# Fitting a minibinder to a helix-and-loop site on a fungal protein

This site poses a mixed chemical problem: greasy and aromatic side chains lie beside a loop with exposed backbone and charged residues. A binder has to cover the former without stranding the latter away from water. The target is a fungal-type protein kinase domain-containing protein from Hypholoma sublateritium, and the binder is a 74-residue minibinder.

Target sequence: MNSTIDANDETRPQDKQPPSDITPAAGGISPWNATEPMEIQLRPSVRLVGEPQTNGTPTPLRVCGYIFRRSDILNWVESQQLIPELKDPSVDRAEMGWSYIIHSLGPRGITCWFVRTYLLDEHGKQTQWKCTAKSLILGTNETNKERLKARNMKKVELIHKILGLPMRALGPPEWLIPAEHR

Starting binder: MNIKSKIQELIIKKFNITDEQMKNNQKAKRFTFLTFILMSLYLKGKEEGKSDEEIDKLFNSVIDEVKAKHKLFD

This is the structural model for those sequences.
């Protein structure tokens, strides 16, 4: 039996804590600026963990990367013409697609985390409903060294190459709110 | 021999995959993906207490369906 609940958080609402200064990523809306070099668009926009925010509270942990919802993974699997949908209900193409992605990228220093975000409507626009999604992570705001990893254009290029995507297809990596695994 | 290698040997045998076919990037991706499918079936079967014979039947069922629907390694 596959449990899609752990890879999908529609069954658990977000923590009711007051929001931080950093707004959750607005999935699918931030394409690359066509008039600026990509390297400039990778500049970090977050403080290091523990540094005071505008409201005086300590900056929380953030991670930088790409959100992969179940639909994103399924679309990717279909686009790569891998294995067709099979009758056996224990075969989950999204789970296998994600396993393949992690297998391909993990040795290259790309890790994964669950992140907090919002469900998208049928037009790809953010709704008010919070959820958890998978992500590929370039770096964190834990240290300056980790924060600089989020600016690594070579890792951005590597991800697109290994996933068989045209450069820019994923958009710029975004600073995201890590979630507890559920 | 570990289970991943045994699964991969089974796939190579059942699809008659040649060294030349494995040089094709698309066919190599399909081989890797199918390996993960069968590994998932194995792990889930063991969690459910299935015998090795029952799991082998699941493998053959999936392989037969793939062969009927696709020419993955042609």
């Amino acid at each position: 039996m596959n449990s899609t609940i752990d890879a999908n958080d529609e069954t658990r609402p977000q923590d009711k804590q007051p929001p931080s200064d950093i707004t959750p990523a607005a999935g699918g809306i931030s394409p690359w600026n066509a008039t600026e070099p990509m390297e400039i668009q990778l500049r970090p926009s977050v403080r290091l963990v523990g540094e005071p925010q505008t409201n005086g509270t300590p900056t929380p942990l953030r991670v930088c990367g790409y959100i992969f919802r179940r639909s994103d993974i399924l679309n990717w699997v279909e686009s790569q013409q891998l294995i067709p949908e099979l009758k056996d209900p224990s075969v989950d193409r999204a789970e296998m697609g994600w396993s393949y992605i992690i297998h391909s990228l993990g040795p290259r220093g790309i890790t994964c985390w669950f992140v907090r975000t919002y469900l998208l409507d049928e037009h790809g626009k953010q709704t008010q409903w919070k959820c958890t999604a998978k992500s590929l992570i370039l770096g964190t705001n834990e240290t300056n060294k980790e924060r600089l990893k989020a600016r690594n254009m070579k890792k951005v290029e590597l991800i697109h190459k290994i996933l068989g995507l045209p450069m820019r297809a994923l958009g710029p990596p975004e600073w995201l709110i890590p979630a507890e695994h559920r | 021999m570990n289970i991943k290698s045994k699964i991969q040997e089974l796939i190579i045998k059942k699809f008659n995959i040649t060294d030349e076919q494995m040089k094709n990037n698309q066919k190599a991706k399909r081989f890797t993906f199918l390996t993960f499918i069968l590994m998932s079936l194995y792990l889930k079967g063991k969690e459910e207490g299935k015998s090795d014979e029952e799991i082998d039947k699941l493998f053959n069922s999936v392989i037969d369906e793939v062969k009927a629907k696709h020419k993955l390694f042609d």

All structures and binding changes here are computational predictions, not observations. Every swap is made in the binder, and each mutant is compared with the current lead, initially the starting sequence.

## 1. I37L/E65Q

For I37L/E65Q, binding is predicted to deteriorate. Binder I37, in helix 3, nestles against target I83, V91 and M96, while binder E65, in helix 4, hydrogen-bonds to the backbone of target K87. The mutant cannot be placed reliably, and neither swap can be blamed separately. Both are dropped.

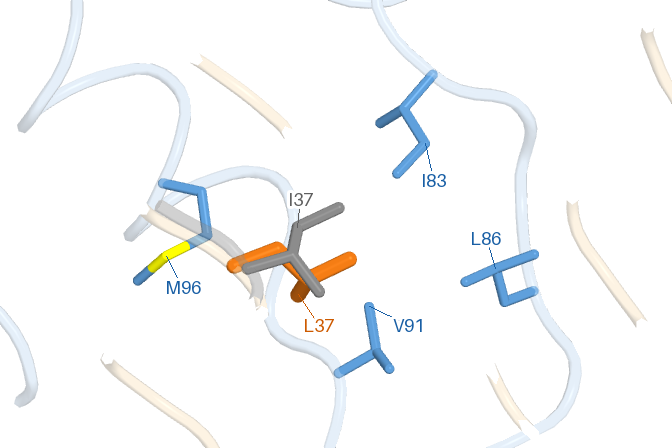
I37L near target I83, L86, V91 and M96, with the old side chain gray, the new one orange and target residues blue. The close-ups each come from a single predicted structure, whose polar contacts are dashed; the text goes by what most predictions agree on, which may be fewer bonds.

## 2. E65L

One would expect E65L to bind more weakly than the current lead. The glutamate lies along target L86 and K87, and a leucine side chain cannot replace its hydrogen bond. That is a plausible cause, though there is no dependable structure to check. E65 stays.

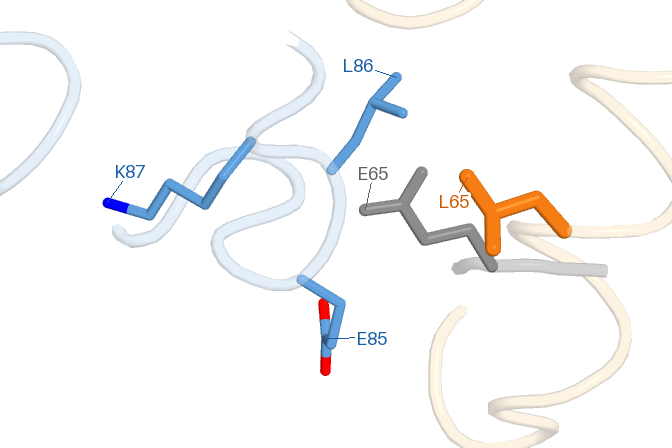
E65L beside target E85, L86 and K87.

## 3. R30T

R30T shows roughly unchanged predicted binding. In helix 3, arginine hydrogen-bonds to the backbone of target Q81 and touches target L82, whereas threonine meets target I83. New contacts from binder V66 and K69 to the target loop may offset the lost bond. The swap is not kept.

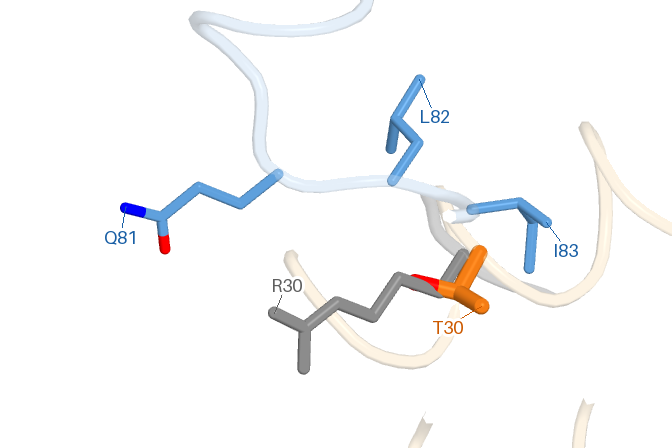
R30T beside target Q81, L82 and I83.

## 4. S40H

For S40H, binding is expected to stay about the same. Serine and histidine both rest against target M96 from helix 3, so the ring apparently fits without finding a new partner. The current lead keeps S40.

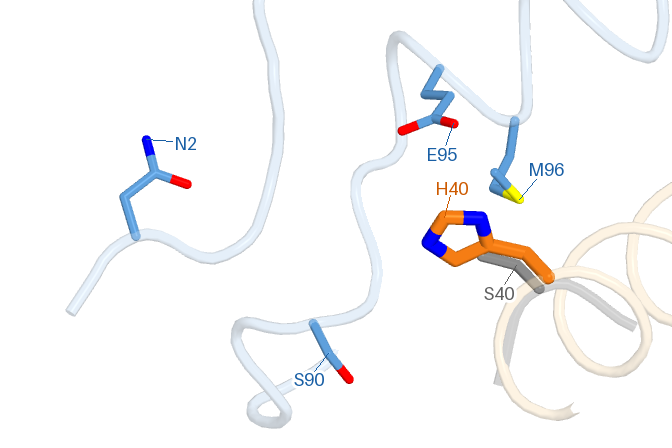
S40H near target S90, E95 and M96.

## 5. F33W/E65Q

One would expect F33W/E65Q to bind far more weakly. Binder F33, in helix 3, fills a pocket lined by target V77, L82, I83, M96, G97 and Y100. Tryptophan may be too bulky there, but E65Q also removes a charge, and the mutant yields no trustworthy complex. Neither swap is retained.

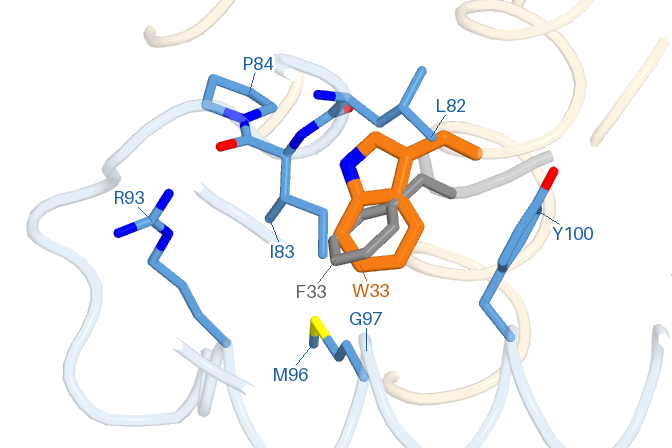
F33W among target L82, I83, M96, G97 and Y100.

## 6. E65D

E65D shows improved predicted binding and becomes the current lead. Aspartate preserves the contacts with target L86 and K87, including the backbone hydrogen bond. Being one methylene shorter, it may hold the carboxylate in place with less flexibility to lose. Binder K69 also gains a hydrogen bond to the backbone of target E85, although that appears in mutant 3 without a net benefit.

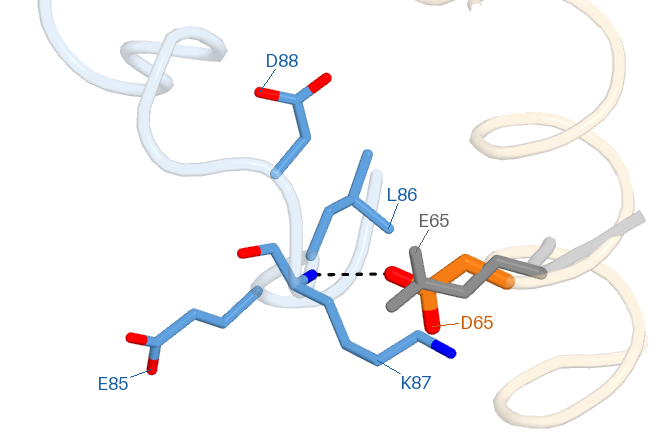
E65D beside target E85, L86, K87 and D88.

## 7. F33H

For F33H, predicted binding deteriorates sharply. Histidine is still a flat ring, but its nitrogens may lack hydrogen-bond partners in the largely nonpolar pocket that phenylalanine occupies. With no reliable binding geometry, this remains a guess. F33 stays.

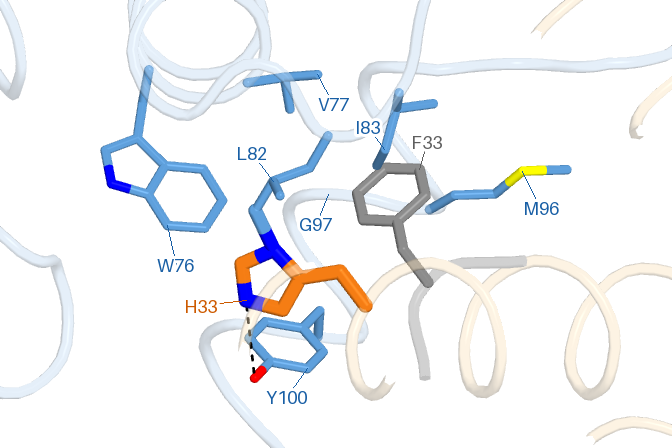
F33H among target V77, L82, I83, M96 and Y100.

## 8. F36P

One would expect F36P to bind much more weakly than the current lead. Binder F36 lies against target S99, Y100 and H103. Proline lacks a backbone NH and probably distorts helix 3, which carries much of the interface. No convincing complex emerges, and the swap is dropped.

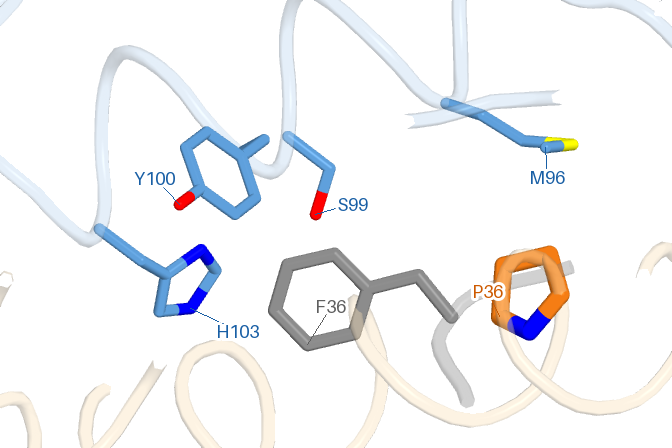
F36P near target M96, S99, Y100 and H103.

## 9. F36L

F36L shows greatly improved predicted binding and joins E65D in the current lead. Leucine keeps target Y100 and H103 as neighbors while giving up target S99, so the contacts alone do not explain the gain. A smaller, helix-friendly hydrophobe may sit more comfortably against those rings.

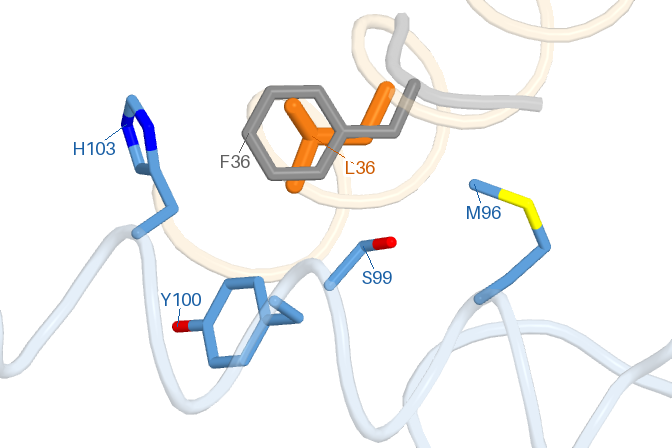
F36L near target M96, S99, Y100 and H103.

## 10. I37W

For I37W, binding is predicted to fall steeply. Tryptophan touches target I83, L86, V91 and M96, just as isoleucine does in the current lead. However, binder F33 loses target V77 and G97, and binder R30 loses its bond to target Q81. The large ring seems to wedge its neighbors out of position, so I37 stays.

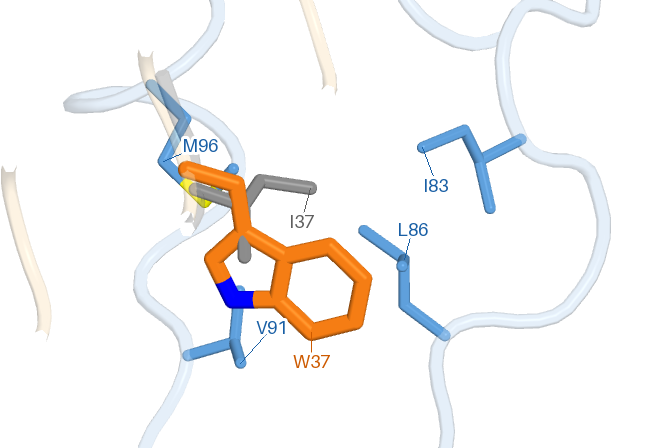
I37W against target I83, L86, V91 and M96.

## 11. K29M/D65E

One would expect K29M/D65E to bind far more weakly. In helix 3, methionine keeps lysine's contacts with target L82 and Y100 and adds target W76, Q80 and L163. Glutamate has the same partners as aspartate. Undoing mutant 6 plausibly costs something, but the loss cannot be divided between the swaps, and both are dropped. Extra contacts do not guarantee a better prediction.

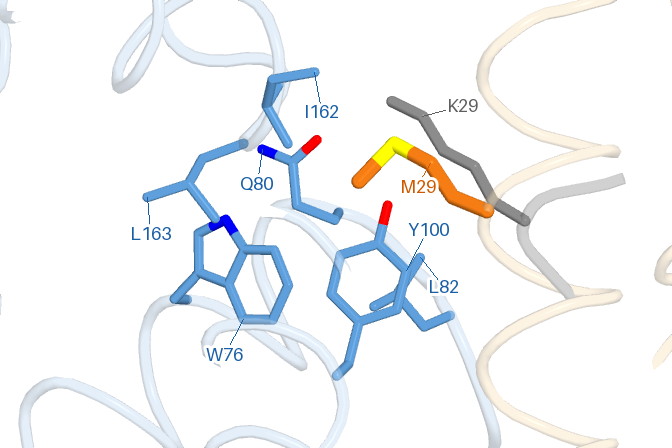
K29M near target W76, Q80, L82, Y100 and L163.

## 12. Q26L/L58K

Q26L/L58K shows improved predicted binding, and both swaps enter the current lead. In helix 3, Q26L trades hydrogen bonds to the backbone of target Q80 and Q81 for packing against Q81. In helix 4, L58 only grazes target D88, whereas K58 forms a salt bridge with it. The charge pairing is an attractive explanation, but neither swap is tested alone.

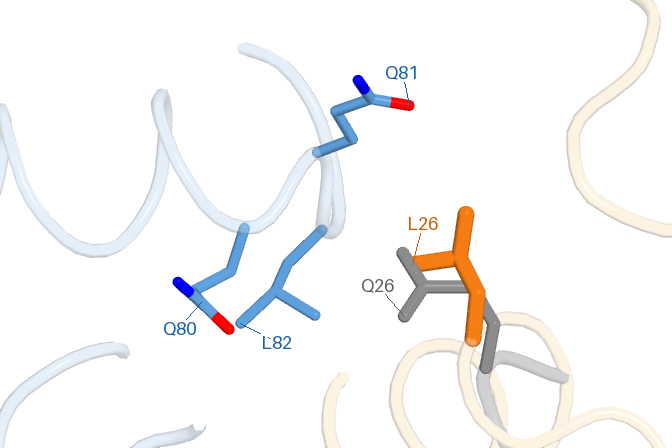
Q26L beside target Q80, Q81 and L82.

## 13. L36E

For L36E, predicted binding deteriorates badly. Leucine's packing against target Y100 and H103 gives way to glancing contact with target M96, S99 and H103. A carboxylate is costly to pull from water and probably gets little in return here. L36 stays.

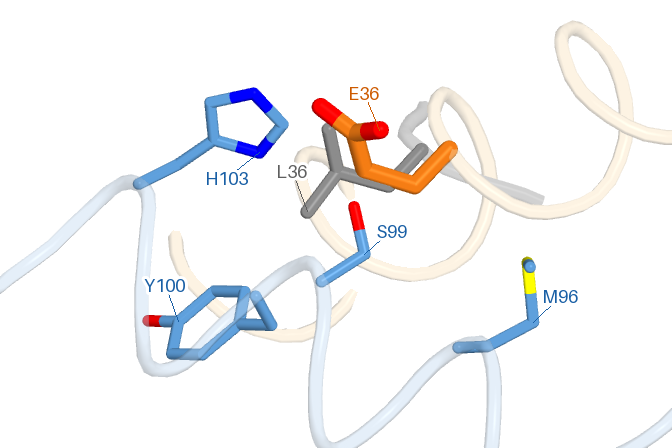
L36E near target M96, S99, Y100 and H103.

## 14. D65W

One would expect D65W to bind much more weakly. Tryptophan still touches target L86 and K87, but the backbone hydrogen bond disappears, and binder V66, K69 and L72 lose contacts with the same loop. Together with E65L, this suggests that hydrophobic bulk cannot substitute for a well-placed acceptor. D65 stays.

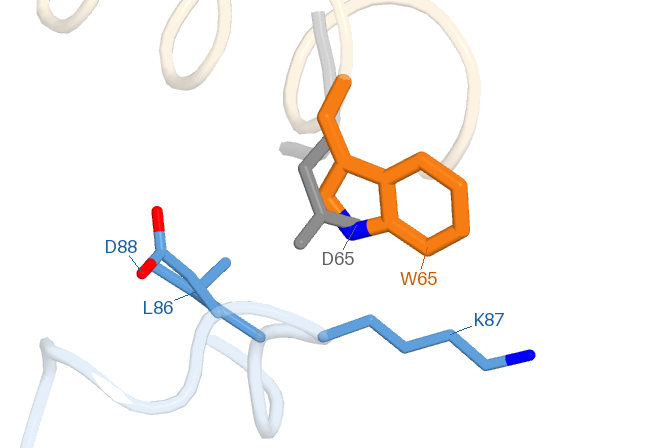
D65W beside target L86, K87 and D88.

## 15. F33L

F33L shows reduced predicted binding and is dropped. Leucine retains target L82, I83, M96 and Y100 but no longer reaches V77 or G97, probably leaving the pocket underfilled. The swap that helps at binder position 36 does not transfer one helical turn away.

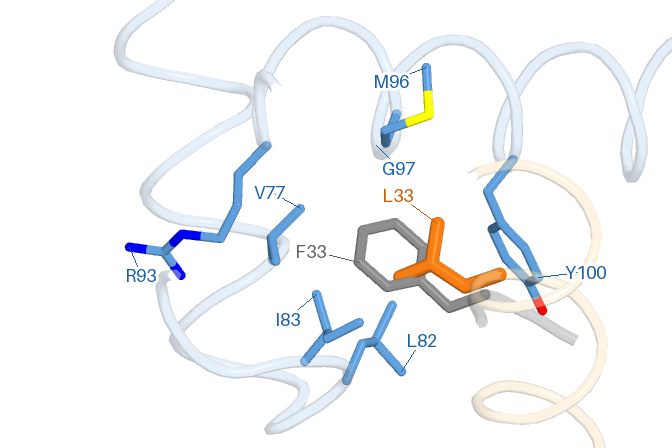
F33L among target V77, L82, I83, M96, G97 and Y100.

## 16. F33Q

For F33Q, binding is predicted to remain about the same. Glutamine keeps only target L82 and I83 as neighbors, but adds a hydrogen bond to the I83 backbone. That bond may repay the lost packing: leucine cannot make it, and the stiffer histidine may not achieve the geometry. Without a clear gain, F33 stays.

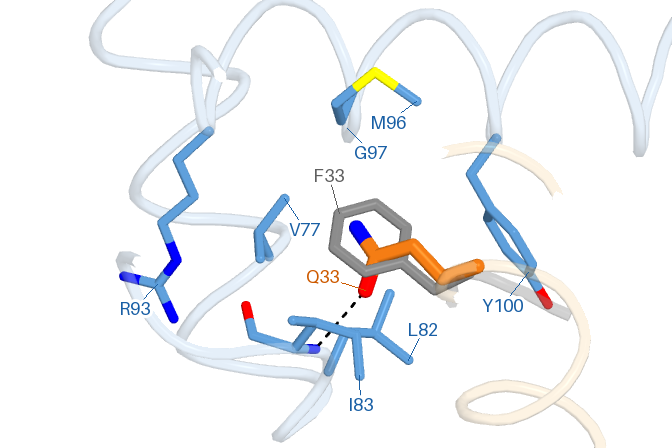
F33Q among target V77, L82, I83, M96, G97 and Y100.

## 17. K29W/L72F

One would expect K29W/L72F to bind far more weakly. Binder K29 leans on target Y100, and binder L72, in a loop, meets target P84. Larger rings could crowd either spot, but the mutant's placement is too uncertain to say which, if either. Both swaps are dropped.

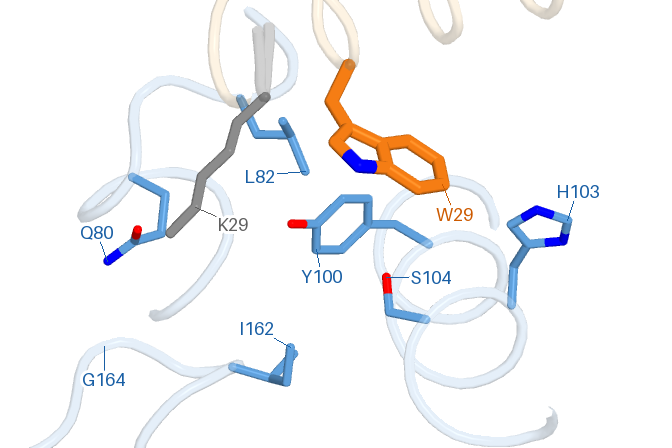
K29W near target Q80, L82, Y100, H103 and I162.

## What this target wants from a binder

The best design overall is Q26L/F36L/L58K/E65D, with a confidently modelled interface and far better predicted binding than the start.

Final binder: MNIKSKIQELIIKKFNITDEQMKNNLKAKRFTFLTLILMSLYLKGKEEGKSDEEIDKKFNSVIDDVKAKHKLFD

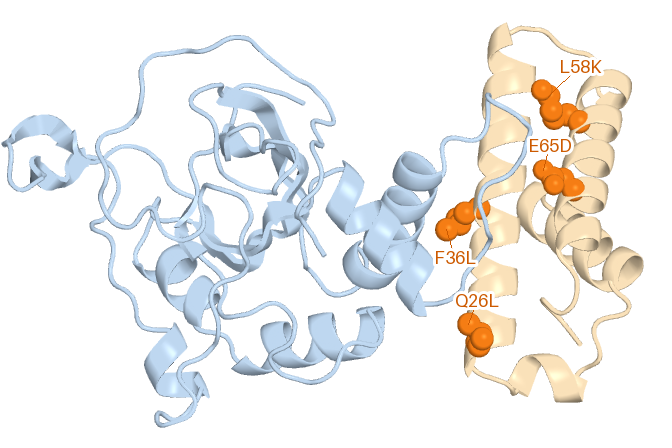
The final complex, with the target pale blue, the binder pale orange and side chains that differ from the start as orange spheres.

The predictions favor a closely fitted hydrophobic face on binder helix 3. Phenylalanine at 33 fills the pocket between target L82, I83, M96 and Y100, though a backbone-bonding glutamine does about as well. Leucine at 36, against target Y100 and H103, gives the largest single-swap gain, and isoleucine at 37 suits the patch around target V91. Binder positions 30 and 40 each tolerate the one alternative tried.

Along the target loop, the predictions favor a short carboxylate at binder position 65, bonded to the backbone of target K87. They also favor leucine at 26 and lysine at 58 as a pair, with the lysine facing target D88.

They argue against proline or glutamate at 36, tryptophan at 37, histidine or leucine at 33, and hydrophobes at 65. Every mutant that introduces tryptophan, alone or with another swap, fares much worse, so fit appears to matter more here than added bulk.